# Edits to a minibinder against a DUF6036 protein

The target was a DUF6036 domain-containing protein from Armatimonadota.

Target sequence: MPSPEIDFQGIVRQLTTANIRFVVIGGVAMNLHGADNLTTDMDISFARDRENAVALAKLLSAQNARPRGFPADLPFVIDAQVFRNSTNLTLDTDWGSFDMLAEPDGVDGFEGLWDRAVVMEVDELAVRVASIPDLIAMKRAADRPKDREHIMQLEALQRLQSSAA

Starting binder: MNKDNFIMVINYIAKYLLGFDDDEVEEILKKLRDDDDDDELVDYVFLYLIRRLRAEEGGSDIADKLEEWFIKQLQ

A model of the two together, with the target as the first chain:
């Protein structure tokens, strides 16, 4: 039976198969580090180079991507030019809610996230997941009440990982 | 307000509904990306494109739906 949660394994497989450079962030990233949050959104950071933008446009077009809340009865076309000119896209897709950030607040852009990312195995695929310090930095920059709860969770996870090492 | 979602819709209207070429669209998107006063310029460009779309045969229905979406984003 399908889960009420997002199918992050299926999404990661499609992104990886399309050779997209991305880093998993947000609630899914927290859960991959050991948190137990209910999430219906997939959040990634993405590289904005032309090759990555073309691959993203092709994949997201195949998933009927459109801006959050866009009229369901209108056709929509997304292309690579959008990804080269955008920093923060919030999309509705056949996968569900899919959010993309080229330059998340609190960190030094995609390449920094990429270089510090933890490589994890998800369904036999190597996937880059934002480091706990970078997740904390992004949550601190957002500074919402729920982010304080998430920071506490991340700090606890960080302590557990340090003890296990 | 997610400015980049407005940029995405502006790209759609200009290029795919009104037939602007890639260079014209790039100039628009670059100005929106680089502008200090994001809300005012985005609003101006969106309303300009909607006006152009209403002038097209059959464009008023789609323009109405796009404006409805735009207004909802302001709430």
């Amino acid at each position: 039976m399908p889960s009420p949660e997002i199918d992050f394994q299926g999404i990661v497989r499609q992104l990886t198969t399309a050779n997209i450079r991305f880093v998993v962030i947000g609630g899914v990233a927290m859960n991959l580090h050991g948190a137990d949050n209910l999430t219906t959104d997939m959040d990634i950071s993405f590289a904005r180079d032309r090759e990555n933008a073309v691959a993203l446009a092709k994949l997201l077009s195949a998933q009927n991507a459109r801006p959050r809340g866009f009229p369901a009865d209108l056709p929509f076309v997304i292309d690579a030019q959008v990804f080269r000119n955008s920093t923060n896209l919030t999309l509705d897709t056949d996968w569900g809610s899919f959010d993309m950030l080229a330059e998340p607040d609190g960190v030094d852009g995609f390449e920094g996230l990429w270089d510090r990312a933890v490589v994890m195995e998800v369904d036999e695929l190597a996937v880059r997941v934002a480091s706990i310090p970078d997740l904390i930095a992004m949550k601190r920059a957002a500074d919402r009440p729920k982010d304080r709860e998430h920071i506490m969770q991340l700090e606890a996870l960080q302590r557990l990982q340090s003890s296990a090492a | 307000m997610n400015k980049d979602n407005f940029i995405m819709v502006i790209n759609y209207i200009a290029k795919y509904l009104l037939g602007f070429d890639d260079d014209e669209v790039e100039e628009i998107l670059k100005k929106l990306r680089d502008d200090d006063d994001d809300d005012e310029l985005v609003d101006y460009v969106f309303l300009y494109l909607i006006r152009r779309l209403r002038a097209e045969e059959g464009g008023s229905d789609i323009a109405d739906k796009l404006e409805e979406w735009f207004i909802k984003q302001l709430q």

All structures and binding outcomes described here came from prediction, and none was measured.

## Y12G and W69Q

In the starting binder, the first template, Y12 lay against target F70 and P75–V77 and hydrogen-bonded to the P75 backbone. W69 covered target G69–P71 and bonded to the R68 backbone. The mutant ranked worse. G12 only grazed the target, while Q69 held on to G69 alone, suggesting that one or both rings supplied useful packing.

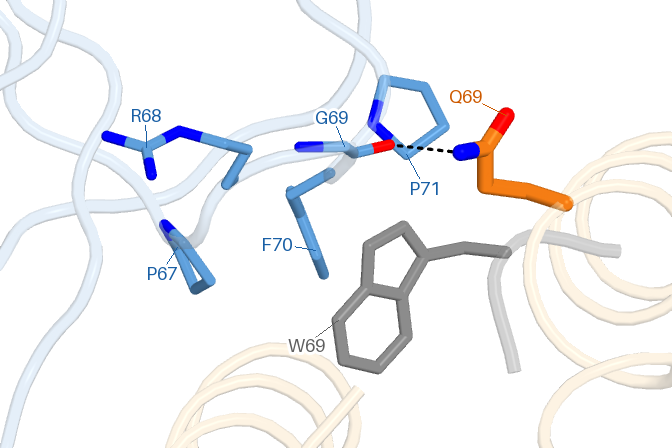
W69Q beside target P67–P71, with the old side chain gray, the new one orange and target residues blue. In every panel, a dashed line is a polar contact in that particular model; some don't hold up in repeat predictions, and the text doesn't count them.

## I62H and Q73N

Binder I62 and Q73 had only brushed target L74 and R68, respectively. Replacing them was predicted to impair binding severely. H62 reached target V77 and D79, while binder M8, Y16 and D22 lost contacts. Histidine may have disturbed the neighboring interface, although its effect was not isolated.

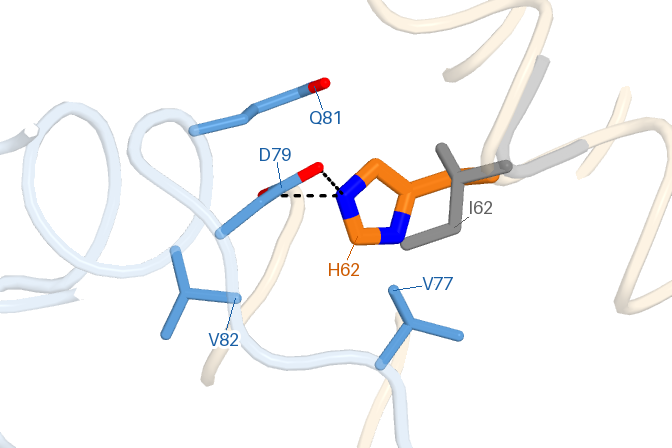
I62H near target V77 and D79, with the old binder laid onto the new pose.

## D21N, R33K and I62K

Binder D21 had no stable contact, R33 hydrogen-bonded to target N85, and I62 grazed L74. This mutant ranked about level with the template and was not kept. K33 lost the bond and sat near the like charge of target R48, while K62 rested against L74, possibly compensating.

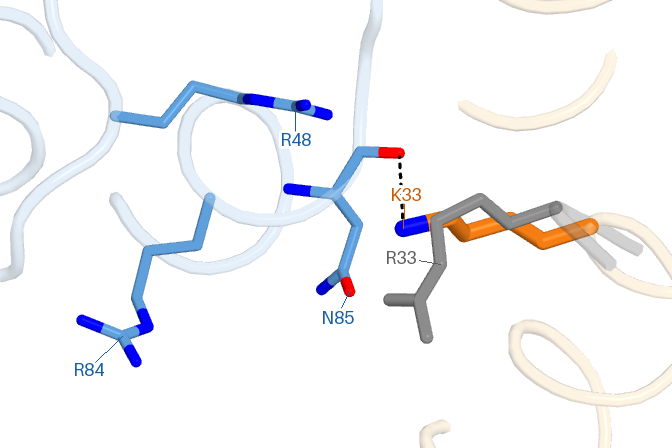
R33K near target R48, R84 and N85.

## N2T, Y12L and L66D

Binder N2 hydrogen-bonded to target N88 and T90, Y12 bonded to the P75 backbone, and L66 lay against F70 and L74. The combination was computed to be strongly unfavorable. T2 disengaged, L12 packed without a hydrogen bond, and D66 lost target F70. Missing bonds and a charge beside a nonpolar patch probably both contributed.

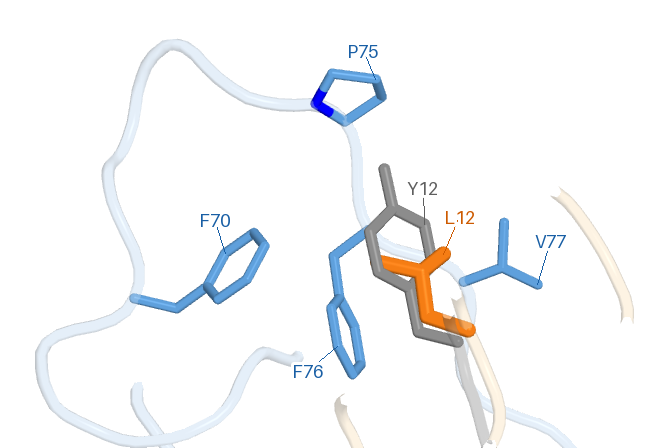
Y12L against target F70 and P75–V77.

## Y12H and L29E

Binder Y12 spanned target F70 and P75–V77, and L29, on helix 2, touched N85. These edits were predicted to improve binding, and both entered the template. H12 hydrogen-bonded to the target backbone at P75 and V77 while still packing against F76 and V77. E29 added a hydrogen bond to target N85. Gaining polar bonds while retaining most of the packing was the likely benefit.

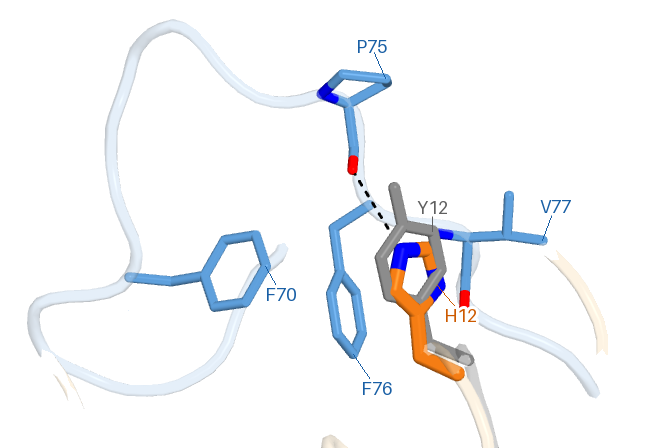
Y12H against target F70 and P75–V77.

## I7L and E29M

Binder I7 made no lasting contact, whereas E29 bonded to target N85. Predicted binding was essentially unchanged, and the template stayed. Neither new residue engaged the target. The E29 bond therefore seemed dispensable, hinting that H12 mattered more in the preceding gain, although a bond gained between binder N11 and target D79 could have masked a loss.

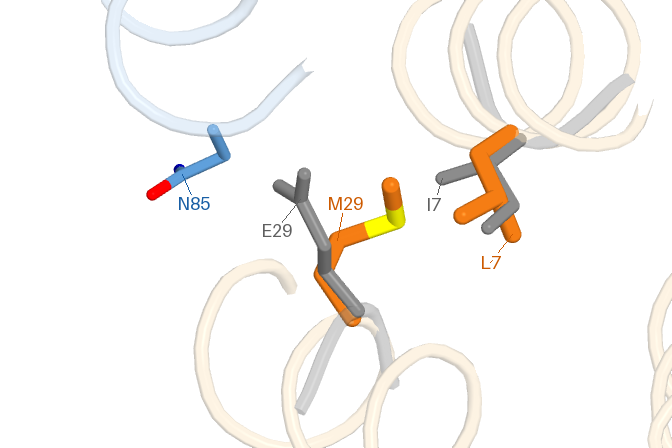
E29M and I7L, shown with target N85.

## N2Q and N5V

Binder N2 and N5 hydrogen-bonded to a target strand, N2 at N88 and T90 and N5 at T90. The mutant was predicted to bind more weakly. Q2 made no stable contact, and V5 merely skimmed the strand. Valine has no side-chain hydrogen-bonding groups, and glutamine may have been too long for its site.

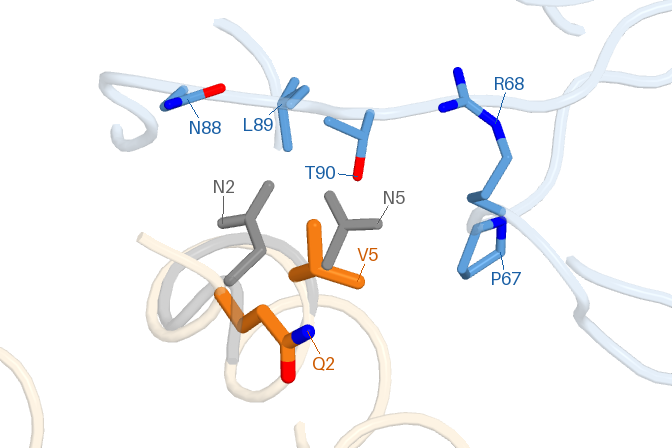
N5V and N2Q near target P67 and N88–T90.

## N5E and H12L

Binder N5 bonded to target T90, and H12 to the P75 and V77 backbone. This pair of edits ranked far worse. E5 preserved the T90 bonds, but binder N2 lost its own, and L12 retained only packing. Either the missing histidine bonds or a longer, charged residue at the strand could have been responsible.

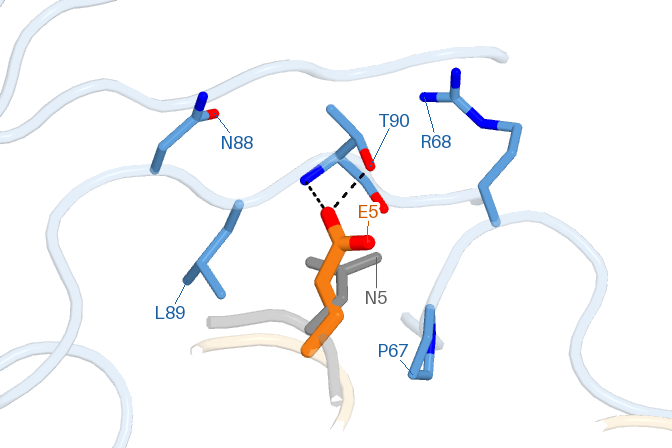
N5E near target P67, R68 and N88–T90.

## D4P, N5W and L66E

Binder D4 bonded to the target backbone at T87 and N88, N5 bonded to T90, and L66 touched F70 and L74. The edits were predicted to impair binding greatly. Binder positions 2, 4 and 5 lost all their hydrogen bonds to the target, and E66 lost L74. Proline and bulky tryptophan apparently could not reproduce the polar fit, and glutamate probably suited the nonpolar patch poorly.

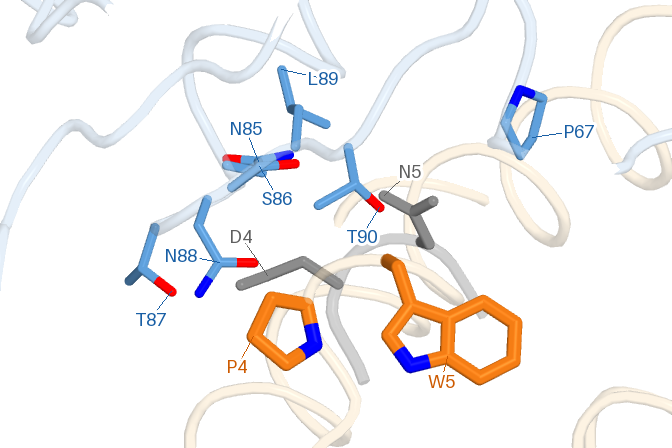
D4P and N5W along target N85–T90.

## R33F and K65Q

Binder R33 bonded to the backbone of target N85, while K65 formed a salt bridge with D73 and touched P71 and L74. The result was computed to be unfavorable. F33 kept only packing with target N85, and Q65 only with L74, so the loss of either polar interaction was a plausible cause.

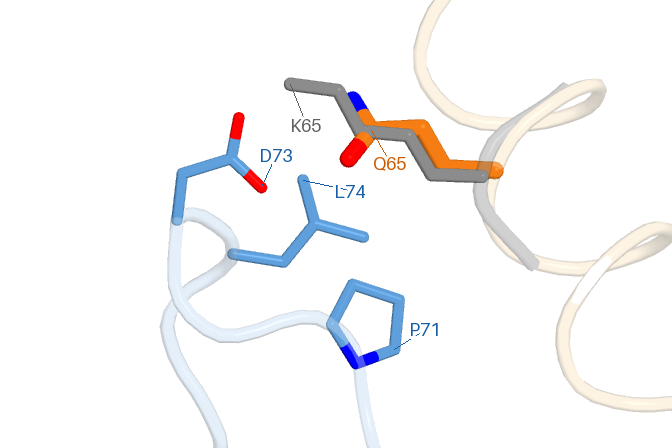
K65Q beside target P71, D73 and L74.

## V9I and R33Y

Binder V9 sat against target P67 and F70, and R33 bonded to the N85 backbone. The mutant ranked worse. I9 kept the same partners, Y33 touched N85 without bonding, and binder W69 shifted its bond from target R68 to G69. The cost may have come from removing arginine or from extra bulk at position 9.

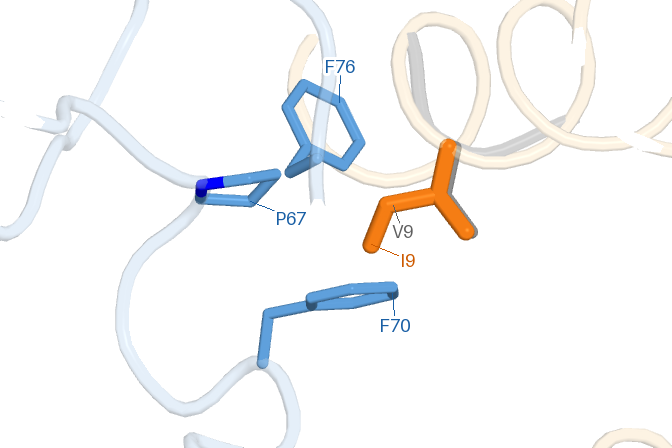
V9I against target P67, F70 and F76.

## D35N, D36P and L66I

Binder loop residues D35 and D36 had no stable target contacts, while L66 lay against target F70 and L74. The mutant was predicted to bind more tightly and became the template. I66 kept both partners, the edited loop residues stayed out of contact, and binder N5 regained target P67. These contacts did not clearly explain the gain. A subtly better fit, a stiffer loop or reduced negative charge could each have helped.

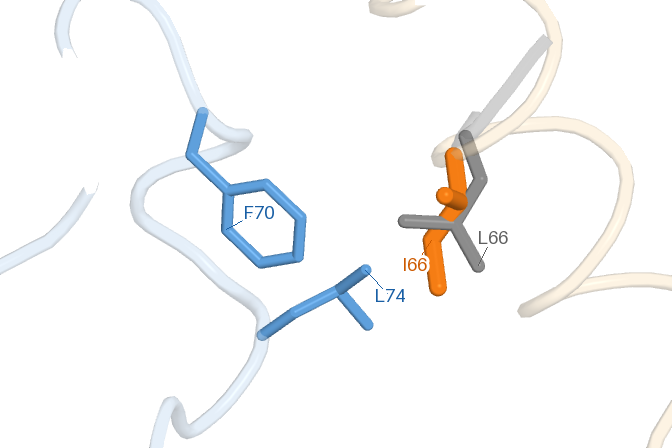
L66I against target F70 and L74.

## M8Q and V9Y

Binder M8 nestled among target P67, F76, V82, L89 and L91, and V9 met P67, F70 and F76. Editing both was computed to be highly unfavorable. The mutant could not be placed reliably on the target, leaving its contacts unknown. A polar amide and a much larger ring presumably fitted this hydrophobic surface badly.

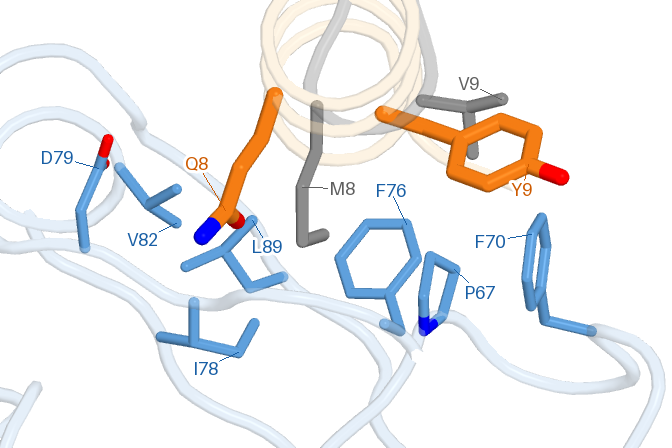
M8Q and V9Y near target P67, F70, F76 and L89, with the mutant laid onto the template's pose.

## E27R and K72R

Neither binder E27 nor K72 had a persistent target partner. The edits were computed to be neutral and were not adopted. R27 remained unengaged and R72 only grazed target G69, consistent with both lying outside the main interface.

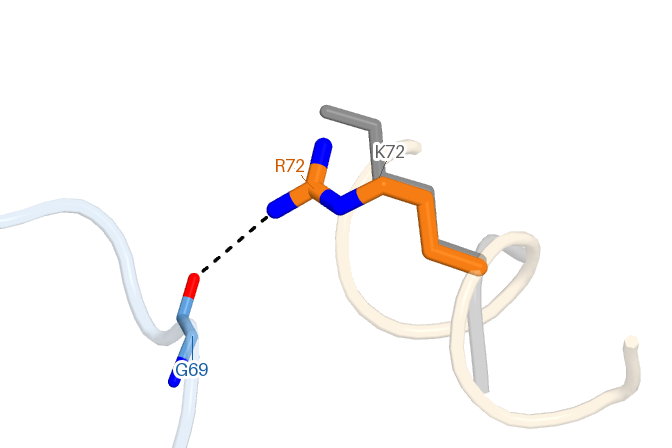
K72R near target G69.

## H12I, K15N and Q73W

Binder H12 bonded to the backbone of target V77, K15 formed a salt bridge with D79, and Q73 brushed R68. Weaker binding was predicted. I12 packed without bonding, N15 and W73 made no stable contact, and binder Y16 and E29 lost hydrogen bonds. As with glycine and leucine, the missing backbone bond at position 12 was a likely contributor.

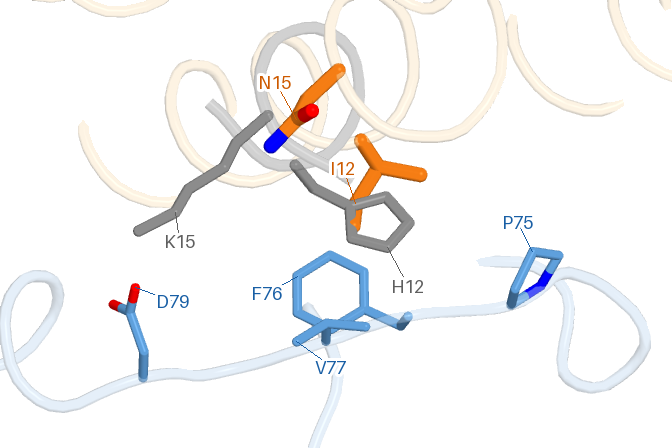
H12I and K15N near target P75–V77 and D79.

## K15L and I62F

Binder K15 paired with target D79, and I62 now rested on L74. The ranking hardly moved, so the template was retained. L15 gave up the salt bridge, while F62 reached both target L74 and P75. Either the bridge mattered little or the added packing offset its loss.

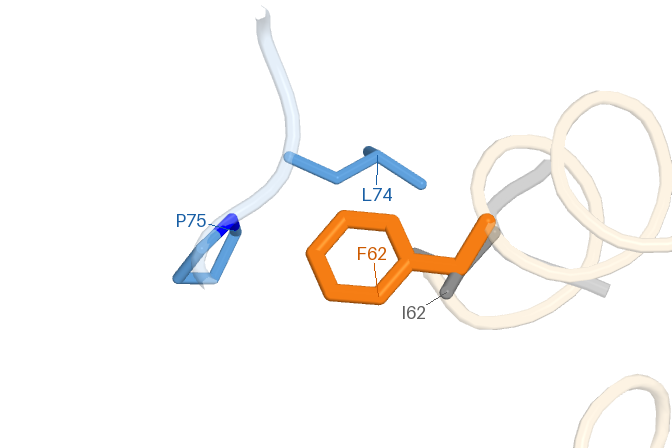
I62F against target L74 and P75.

## E29R, R33L and I66L

Binder E29 and R33 both hydrogen-bonded to target N85, and I66 contacted F70 and L74. The combination was predicted to impair binding. R29 only touched N85, L33 disengaged, and L66 kept the same partners. Losing both bonds may have mattered, as may reversing the earlier L66I edit.

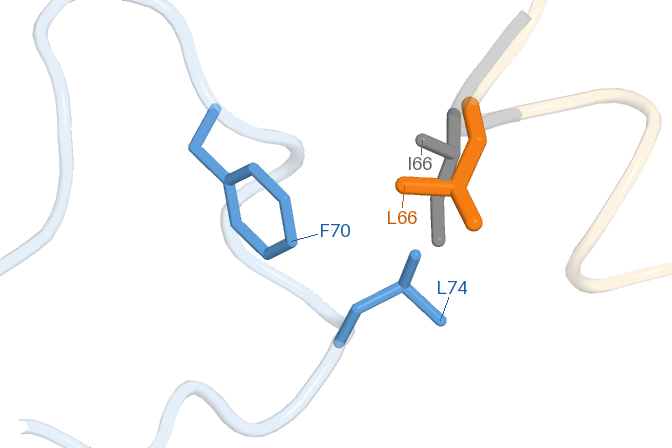
I66L against target F70 and L74.

## N5Q and W69N

Binder N5 touched target P67 and bonded to T90, while W69 covered G69–P71 and bonded to the R68 backbone. The mutant ranked much worse. Q5 kept the T90 bonds, but binder N2 lost its own, as it had alongside E5. N69 reached only target P71. The lost tryptophan surface and a less exact fit at the strand were both plausible causes.

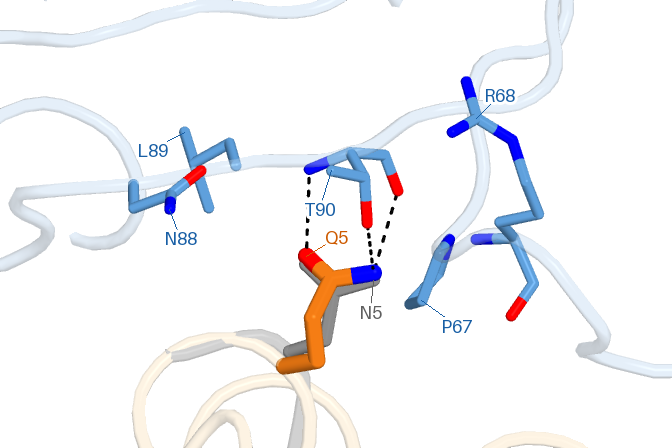
N5Q near target P67, R68 and N88–T90.

## Y12H, L29E, D35N, D36P and L66I together

The best design carried these five edits. It ranked better than the starting binder, and its interface was predicted with confidence.

Final binder: MNKDNFIMVINHIAKYLLGFDDDEVEEIEKKLRDNPDDDELVDYVFLYLIRRLRAEEGGSDIADKIEEWFIKQLQ

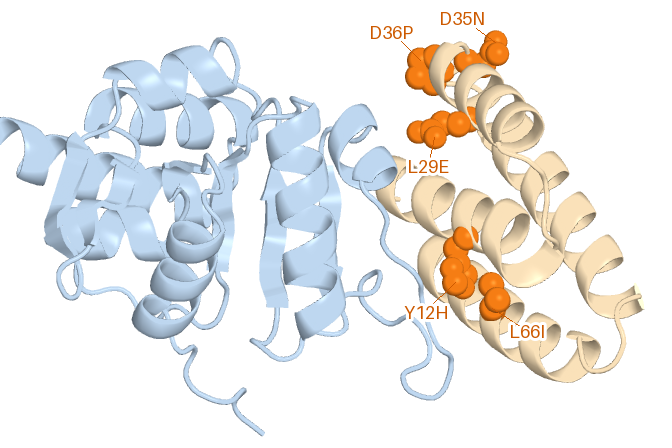
The final complex, with the target pale blue, the binder pale orange and side chains that differ from the start as orange spheres.

Because edits always came in groups, preferences at single positions remained inferences. The predictions favored a hydrophobic center, with binder M8 and V9 against the target surface around P67 and F76, and I66 and a large aromatic W69 around F70. They also favored short polar side chains at binder N2, D4 and N5 to bond with target T87, N88 and T90, and a ring at position 12 able both to pack and to bond to the target backbone, as histidine did.

Around this center, binder Y16 met target D79, K65 paired with target D73, and E29 and R33 bonded to target N85. Mutants with a basic residue at 33 fared better than those with an aromatic residue or leucine, while positions 15, 29 and 62 tolerated some substitutions. The predictions disfavored combinations that placed acids at 66, glycine or aliphatic residues at 12, small amides at 69, or polarity and bulk at 8 and 9, as well as those that replaced N5.